# An antibody Fv against a DUF3846 domain-containing protein

The starting design is an antibody Fv that sits with both its heavy and light chains against a DUF3846 domain-containing protein from Bacillales. All structures and binding outcomes described here come from computation, not measurement.

Target sequence: MNVYAINFNTKTFKIEADVHEIEYNNLDEQYEKLVELLNAEGLDVIDYNDDIAILVDDRGFEKKNNPVFEVKTEDNISCQLAGKLLFVRNIYNEESTDFGSITPQDVFHLKNNLLIALTGVLENTL

Starting design: VH: QVQLVQSGAEVKKPGSSVKVSCKASGGTFSSLVISWVRQAPGQGLEWMGRIIVIVGTANYAQKFQGRVTITADESTSTAYMELSSLRSEDTAVYYCASPFRDEYGSQHILDIWGQGTMVTVSS VL: DIQMTQSPSSLSASVGDRVTITCRASQGIYKRLAWYQQKPGKAPKLLIYDASKLQTGVPSRFSGSGSGTDFTFTISSLQPEDIATYYCQQYLSALQTFGGGTKVEIK

A model of the two together, with the target as the first chain:
Amino acid sequence: MNVYAINFNTKTFKIEADVHEIEYNNLDEQYEKLVELLNAEGLDVIDYNDDIAILVDDRGFEKKNNPVFEVKTEDNISCQLAGKLLFVRNIYNEESTDFGSITPQDVFHLKNNLLIALTGVLENTL
Amino acid sequence: QVQLVQSGAEVKKPGSSVKVSCKASGGTFSSLVISWVRQAPGQGLEWMGRIIVIVGTANYAQKFQGRVTITADESTSTAYMELSSLRSEDTAVYYCASPFRDEYGSQHILDIWGQGTMVTVSS
Amino acid sequence: DIQMTQSPSSLSASVGDRVTITCRASQGIYKRLAWYQQKPGKAPKLLIYDASKLQTGVPSRFSGSGSGTDFTFTISSLQPEDIATYYCQQYLSALQTFGGGTKVEIK
């Protein structure tokens, strides 16, 4: 699956955006690959809209040197998220919703509409 | 060990607001994620929202968006949940809860619970 | 919101019986699921996290299994002190949700 990622490089002082491809054989492996891509031990989910979800480290605020982003969802809810952000598609099946590939159309939508700002970088560990 | 102690029971009229406190002790308050969960009499558990204390950012369940405000005061190690425009359906026990601090655990697992605060909304 | 459908809503069983409770998520939640026990007049108590991991001090007769959308909670041999209401909770989403609860009673 393709994943759109946003991060802040504290060494170069640049916001980086890229598309990564991950491969998996089952949903447990999908989780492990997504958590690995986040450099995390677990993840948290916030829906940007019905079709696009944001994945983030569920312990990101505990980690030194993590960027803090302020993000507005499409329905104008502001949230602060710490660490690398991953964007994936919500895939609606008859029995459940699962995560799937971000599309080129999704990436263009995010580049044109996502309201995101760097609000800081975490300097201290807890 | 982290302990959570809540404010006492309250009786409120419809249309008013209630603000319940949750005082934390035995740990580092700024490192906590504090959730609020309510339970109407004879009903199930209902998650209301949470606060990430270090940044003061809260997330709310859609049902409560616009009526609930969750805050934290680091100087007193106290979190607050305020529910406005009260109705009789808001009669419930309100709990604060937090994860037991585990280096590998999720910040959303509710291991430490306050004793609960009964809020009664009646005319 | 991720909906959690818990079944049954209530059950009665004899001491020593095997009790099984299920939760179904409206979205794949991997293993991001906890089980809680609540006795009347008390705050809930965490029993199981990550679908199958027992919290410290929880008796081994309690177990959990599942991944994705379908989860099972089992009491291998029901004891009188297990009379309680049991809840599942998903914590994949920042907007967490509980199942409707299962009241367990002794016949």

Numbering runs sequentially along each chain and follows no antibody convention. In CDR-L1, light Tyr30 and Arg32 meet the helical surface around target Tyr31, while the backbone of light Ser26 and Gly28 pairs with that of target Thr97. In CDR-L3, light Leu92 and Ala94 form backbone hydrogen bonds with a target strand at Val45. Heavy Ile52, Ile54 and Val55 of CDR-H2 gather around target Phe61. Heavy Arg50 and His108 engage target Asp44, and CDR-H3 runs past target Asp58 and Arg59.

Each mutant is built on, and compared with, the best design so far, called the template.

## CDR-L1 and the neighbouring heavy-chain loops

Heavy Gly105 to Pro, heavy Gln107 to Glu and light Arg32 to Ala together rank far lower, and the model cannot place the mutant reliably. In the template, light Arg32 forms a salt bridge with target Asp58, heavy Gln107 hydrogen-bonds to that residue's backbone, and heavy Gly105 grazes target Arg59. Removing a positive charge and adding a negative one beside an aspartate is plausibly costly, though the changes are not separated.

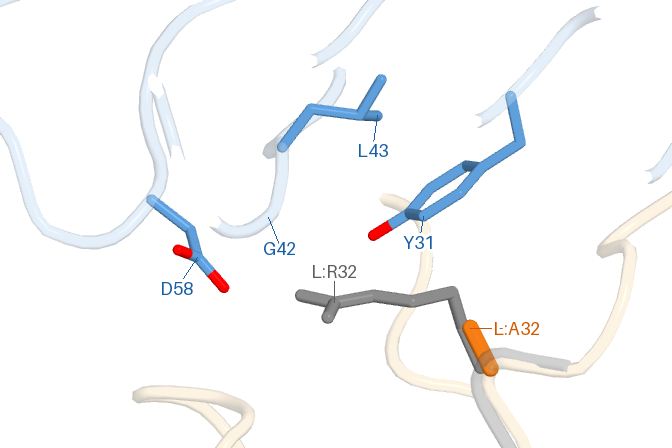
Light Arg32 to Ala, overlaid on the template pose, with the old side chain gray, the new one orange, and target Tyr31, Gly42, Leu43 and Asp58 blue. These views use one predicted model apiece and draw its polar contacts as dashes; the description keeps to bonds found in a majority of the models.

With light Tyr30 to Arg alone, the modelled interaction gets far weaker. The tyrosine nestles against target Leu27, Tyr31 and Phe99 and hydrogen-bonds to target Gln30. The mutant has no dependable pose, suggesting that a flexible, charged side chain is a poor substitute for a ring in this largely hydrophobic site.

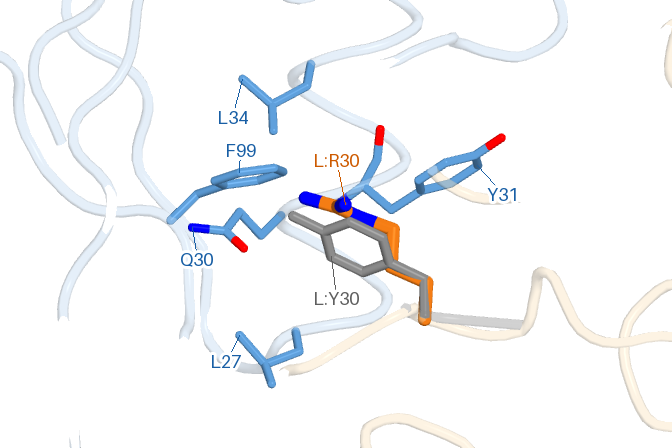
Light Tyr30 to Arg, overlaid on the template pose, near target Leu27, Gln30, Tyr31 and Phe99.

Heavy Thr57 to Ser ranks higher and becomes the template. Both residues rest against target Gln80, so the local contact does not explain the gain. Elsewhere, heavy Gln107 now leans on target Arg59, and heavy Glu103 gives up its backbone hydrogen bond to that residue.

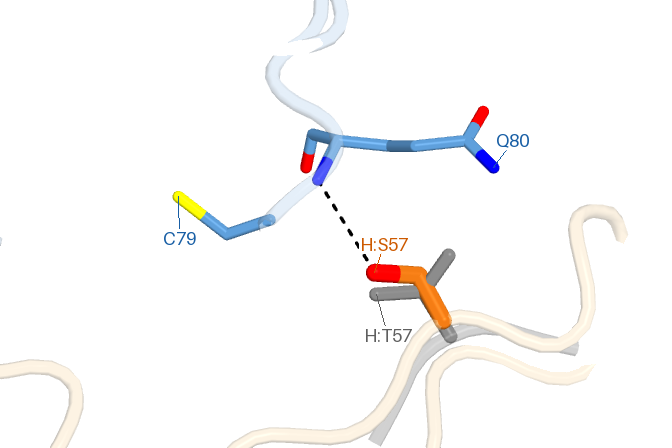
Heavy Thr57 to Ser beside target Cys79 and Gln80.

A mutant combining heavy Asn59 to Arg, light Tyr30 to Thr and light Lys31 to Arg is far less likely to bind, by the model, and its placement is uncertain. Heavy Asn59 only brushes target Ile46 and Cys79, as light Lys31 does target Asp28. Loss of the well-packed tyrosine is the likeliest cause, but the new arginines may contribute.

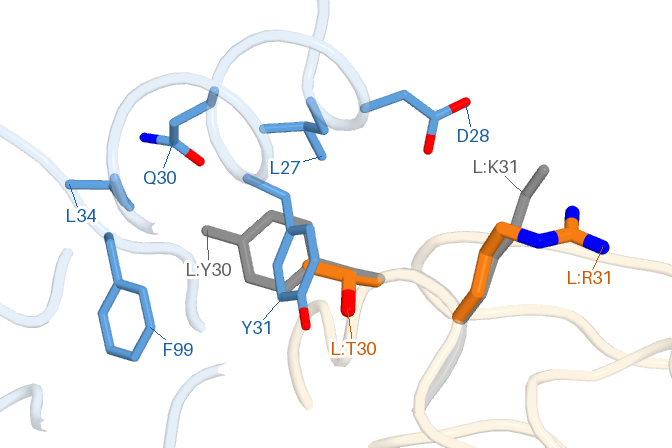
Light Tyr30 to Thr and Lys31 to Arg, overlaid on the template pose, near target Leu27, Asp28, Tyr31 and Phe99.

Heavy Ile52 to Val, light Gly28 to Val and light Tyr30 to Gly rank far worse as a set, with no settled pose. They shorten a side chain touching target Phe61, add bulk where the backbone pairs with target Thr97, and remove the ring lying against target Tyr31. Any of these could matter.

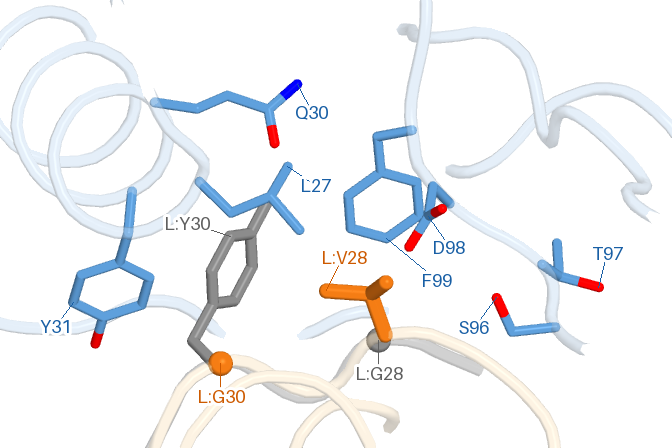
Light Tyr30 to Gly and Gly28 to Val, overlaid on the template pose, near target Leu27, Tyr31, Thr97 and Phe99.

## Around target Asp44 and Asp58

Changing heavy His108 to Arg makes the modelled interaction far weaker. The histidine lies against target Asp44 and hydrogen-bonds to it, whereas the mutant cannot be positioned with confidence. Although arginine complements the charge, it may be too long for a site where heavy Arg50 already supplies a salt bridge.

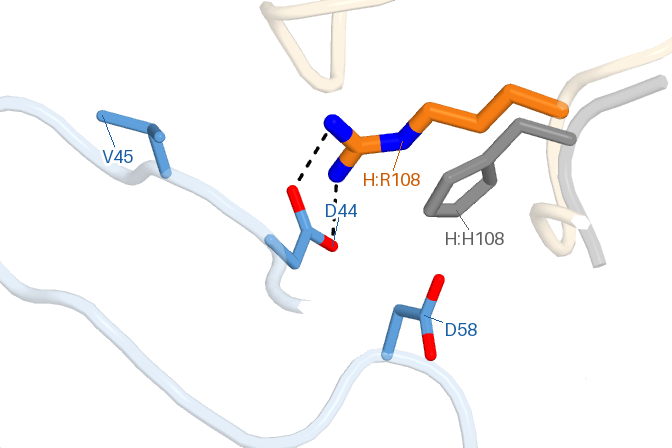
Heavy His108 to Arg with target Asp44, Val45 and Asp58.

Light Arg32 to Ser ranks far lower. Besides pairing with target Asp58, the arginine lies along target Tyr31 and hydrogen-bonds both to it and to the backbone of target Leu43. Serine is uncharged and probably too short to span these partners, and no reliable complex emerges.

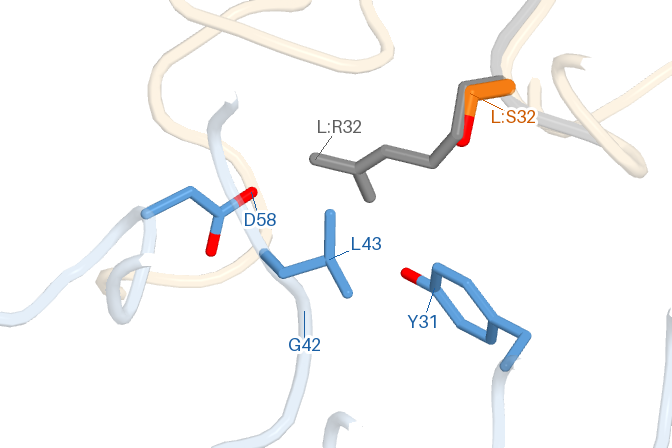
Light Arg32 to Ser, overlaid on the template pose, near target Tyr31, Leu43 and Asp58.

Light Arg32 to Thr also ranks far lower and leaves the pose unresolved. Threonine's extra methyl group restores neither the reach toward target Tyr31 and Leu43 nor the charge facing target Asp58. A small polar residue appears insufficient here.

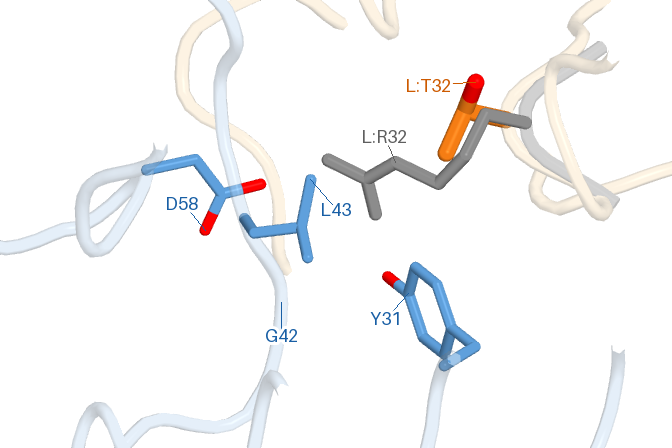
Light Arg32 to Thr with target Tyr31, Leu43 and Asp58.

Heavy Asp102 to Glu, light Gln27 to Thr and light Ala94 to Lys give a mutant that ranks far worse. In the template, heavy Asp102 forms a salt bridge with target Arg59, but the glutamate finds no lasting partner. Light residue 27 trades packing against target Thr97 for a faint touch on target Leu27. Light Lys94 pairs with target Asp47, replacing the alanine's close fit along target Asp44 to Ile46. The antibody shifts and CDR-H2 loses packing against target Phe61 and Gln80, so the new salt bridge comes with a wider disruption.

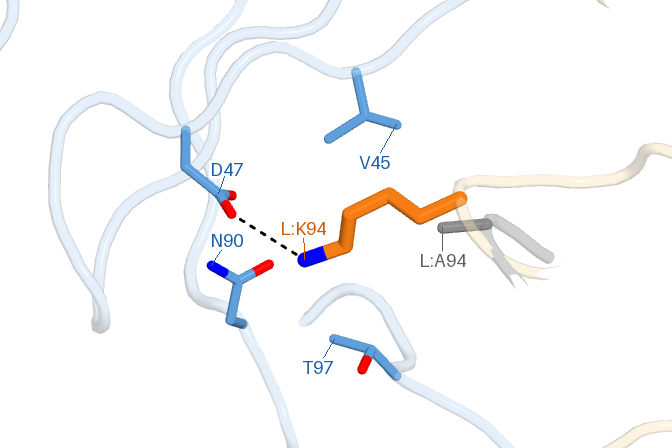
Light Ala94 to Lys, with the template overlaid on the new pose, near target Val45, Asp47, Asn90 and Thr97.

With heavy His108 to Asn, the modelled interaction gets stronger, and the change joins heavy Ser57 in the template. Asparagine keeps the hydrogen bond to target Asp44 without the ring's packing. Taken with the arginine result, this suggests that the site suits a compact hydrogen-bonding group.

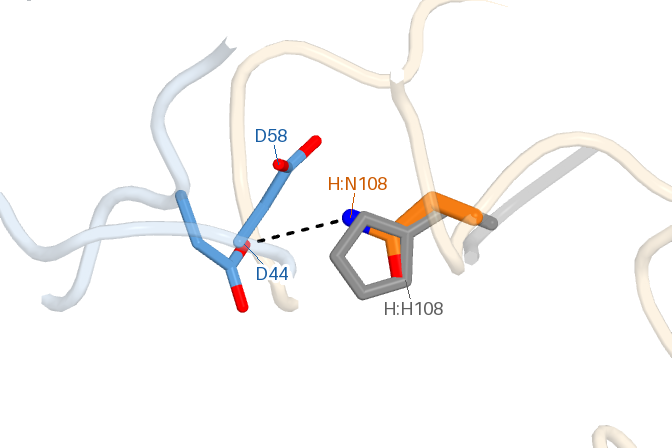
Heavy His108 to Asn with target Asp44 and Asp58.

## CDR-L1 at the target helix

Heavy Tyr104 to Asn, light Gly28 to Lys and light Tyr30 to Glu make binding far less likely, by the model, and yield no trustworthy pose. Heavy Tyr104 only skims target Arg59, so suspicion falls on the light chain. There, a long side chain appears where the backbone meets target Thr97, and an acid replaces the ring among hydrophobic target residues.

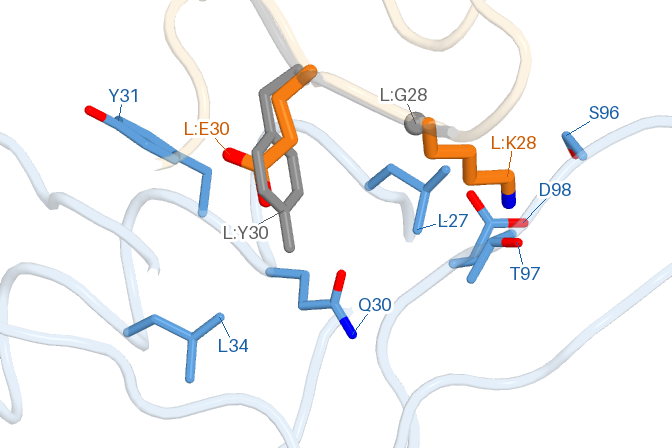
Light Tyr30 to Glu and Gly28 to Lys, overlaid on the template pose, near target Leu27, Gln30, Tyr31 and Thr97.

On its own, light Tyr30 to Asn ranks far worse, again without a clear placement. Asparagine could in principle hydrogen-bond to target Gln30, but it offers little surface to target Leu27, Tyr31 and Phe99. The ring's packing therefore seems central to the tyrosine's role.

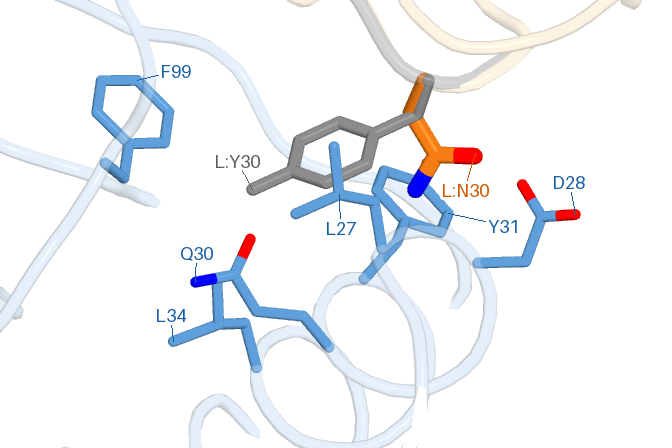
Light Tyr30 to Asn, overlaid on the template pose, near target Leu27, Gln30, Tyr31 and Phe99.

## The heavy-chain loops near target Arg59 and Phe61

Heavy Val33 to Tyr ranks about level with the template and is not retained. The valine in CDR-H1 has no consistent target contact, while tyrosine just reaches target Asp58 and Phe61. Heavy Gln107 meanwhile loses its packing against target Asp58, which may offset any benefit.

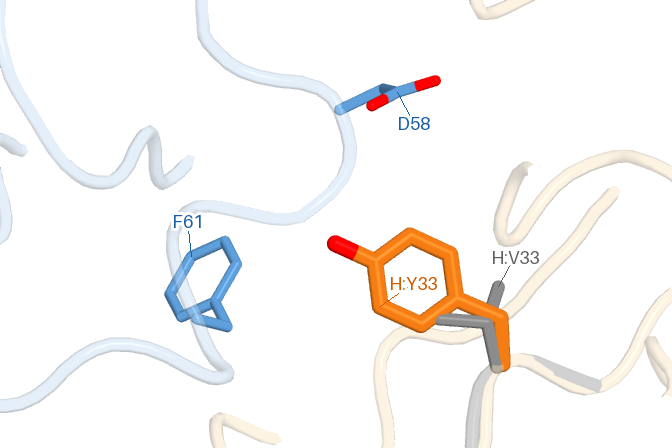
Heavy Val33 to Tyr with target Asp58 and Phe61.

Heavy Tyr104 to Phe leaves the modelled interaction essentially unchanged, and the template stays. Only a marginal contact with target Arg59 disappears, so the hydroxyl seems to contribute little.

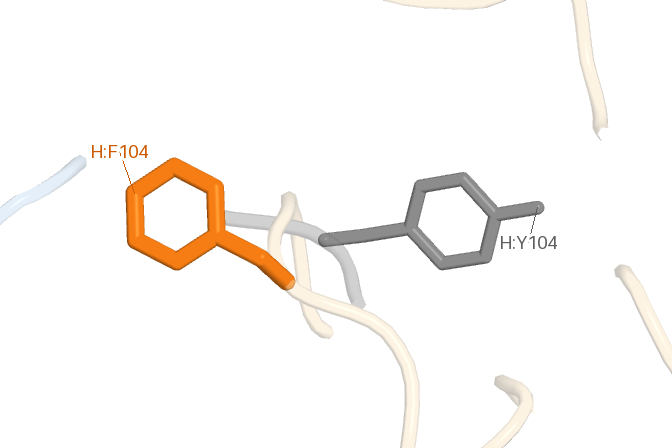
Heavy Tyr104 to Phe, with no target residue near enough to draw.

Heavy Val33 to Tyr, Ile54 to Leu and Gln107 to Arg together rank better, and all are carried forward. Heavy Tyr33 again grazes target Asp58 and Phe61, and heavy Leu54 preserves the packing against the latter. Where the glutamine rests on target Asp58, heavy Arg107 lies against target Arg59 and forms a salt bridge with target Glu62. That bridge may outweigh the repulsion between the arginines. The tyrosine alone is neutral and the other changes are not tested singly, so credit belongs to the combination.

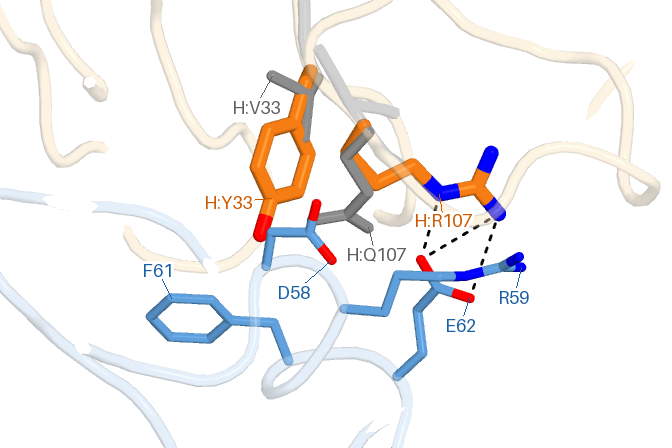
Heavy Gln107 to Arg and Val33 to Tyr with target Asp58, Arg59, Phe61 and Glu62.

Heavy Arg101 to Glu ranks about the same and is not adopted. Neither side chain holds a target contact, which probably explains why reversing the charge matters so little.

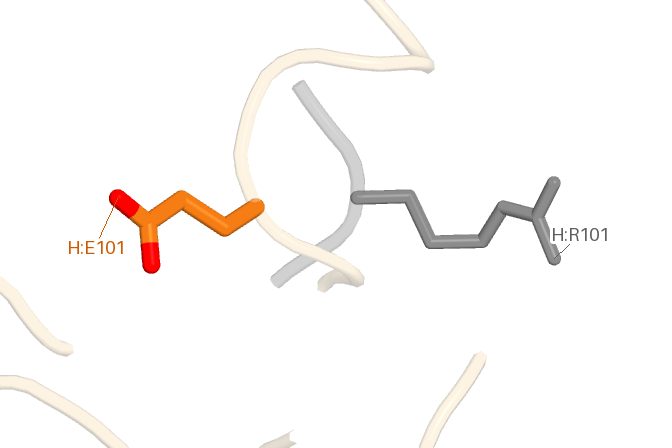
Heavy Arg101 to Glu, with no target residue near enough to draw.

With heavy Leu54 to Phe, Asn59 to Glu and Asn108 to Arg, the mutant ranks far lower and lacks a credible pose. The changes enlarge a residue touching target Phe61, put a charge near target Ile46 and Cys79, and replace a hydrogen-bond partner of target Asp44. Arginine at heavy position 108 is harmful alone in an earlier template and may suffice to explain this result.

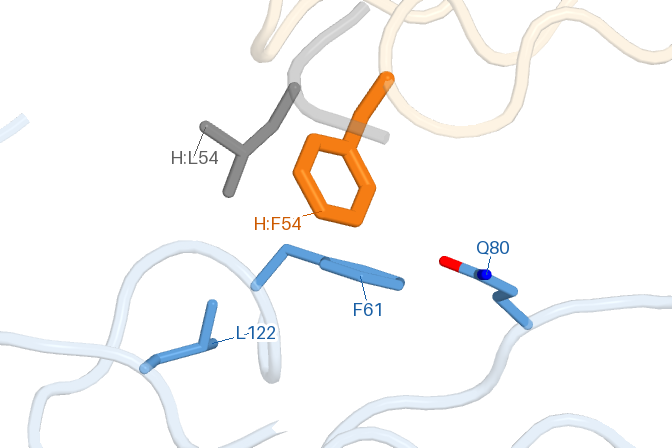
Heavy Leu54 to Phe with target Phe61, Gln80 and Leu122.

## The whole interface

The best design carries heavy Val33 to Tyr, Ile54 to Leu, Thr57 to Ser, Gln107 to Arg and His108 to Asn, with the light chain unchanged. It ranks far higher than the starting design, and its interface is predicted with confidence. In this complex, heavy Ser57 also hydrogen-bonds to the backbone of target Gln80.

Final design: VH: QVQLVQSGAEVKKPGSSVKVSCKASGGTFSSLYISWVRQAPGQGLEWMGRIIVLVGSANYAQKFQGRVTITADESTSTAYMELSSLRSEDTAVYYCASPFRDEYGSRNILDIWGQGTMVTVSS VL: DIQMTQSPSSLSASVGDRVTITCRASQGIYKRLAWYQQKPGKAPKLLIYDASKLQTGVPSRFSGSGSGTDFTFTISSLQPEDIATYYCQQYLSALQTFGGGTKVEIK

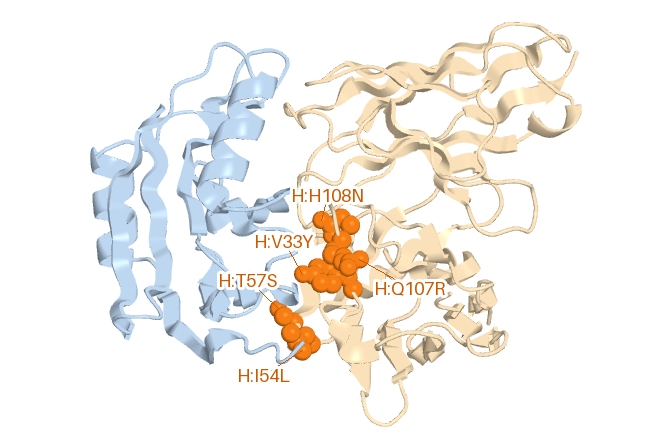
The final complex, with the target pale blue, the antibody pale orange and side chains that differ from the start as orange spheres.

On the light chain, the predictions favor tyrosine at position 30, covering target Leu27, Tyr31 and Phe99, and arginine at position 32, linking target Tyr31, Leu43 and Asp58. Every replacement tried at either position ranks far lower. Small residues at light positions 28 and 94 appear to suit the backbone pairing with target Thr97 and Val45, although larger ones are tested only alongside other changes.

On the heavy chain, the favored design keeps aliphatic side chains at positions 52, 54 and 55 around target Phe61, with serine at 57 beside target Gln80. Target Asp44 is met by heavy Arg50 and a compact hydrogen-bonding residue at heavy position 108. Heavy Arg107, reaching target Glu62, is favored as part of a combination, while the single changes at heavy positions 33, 101 and 104 make little difference. The predictions argue against removing the light Tyr30 ring, shortening light Arg32, or placing arginine at heavy position 108 simply because an acid lies nearby.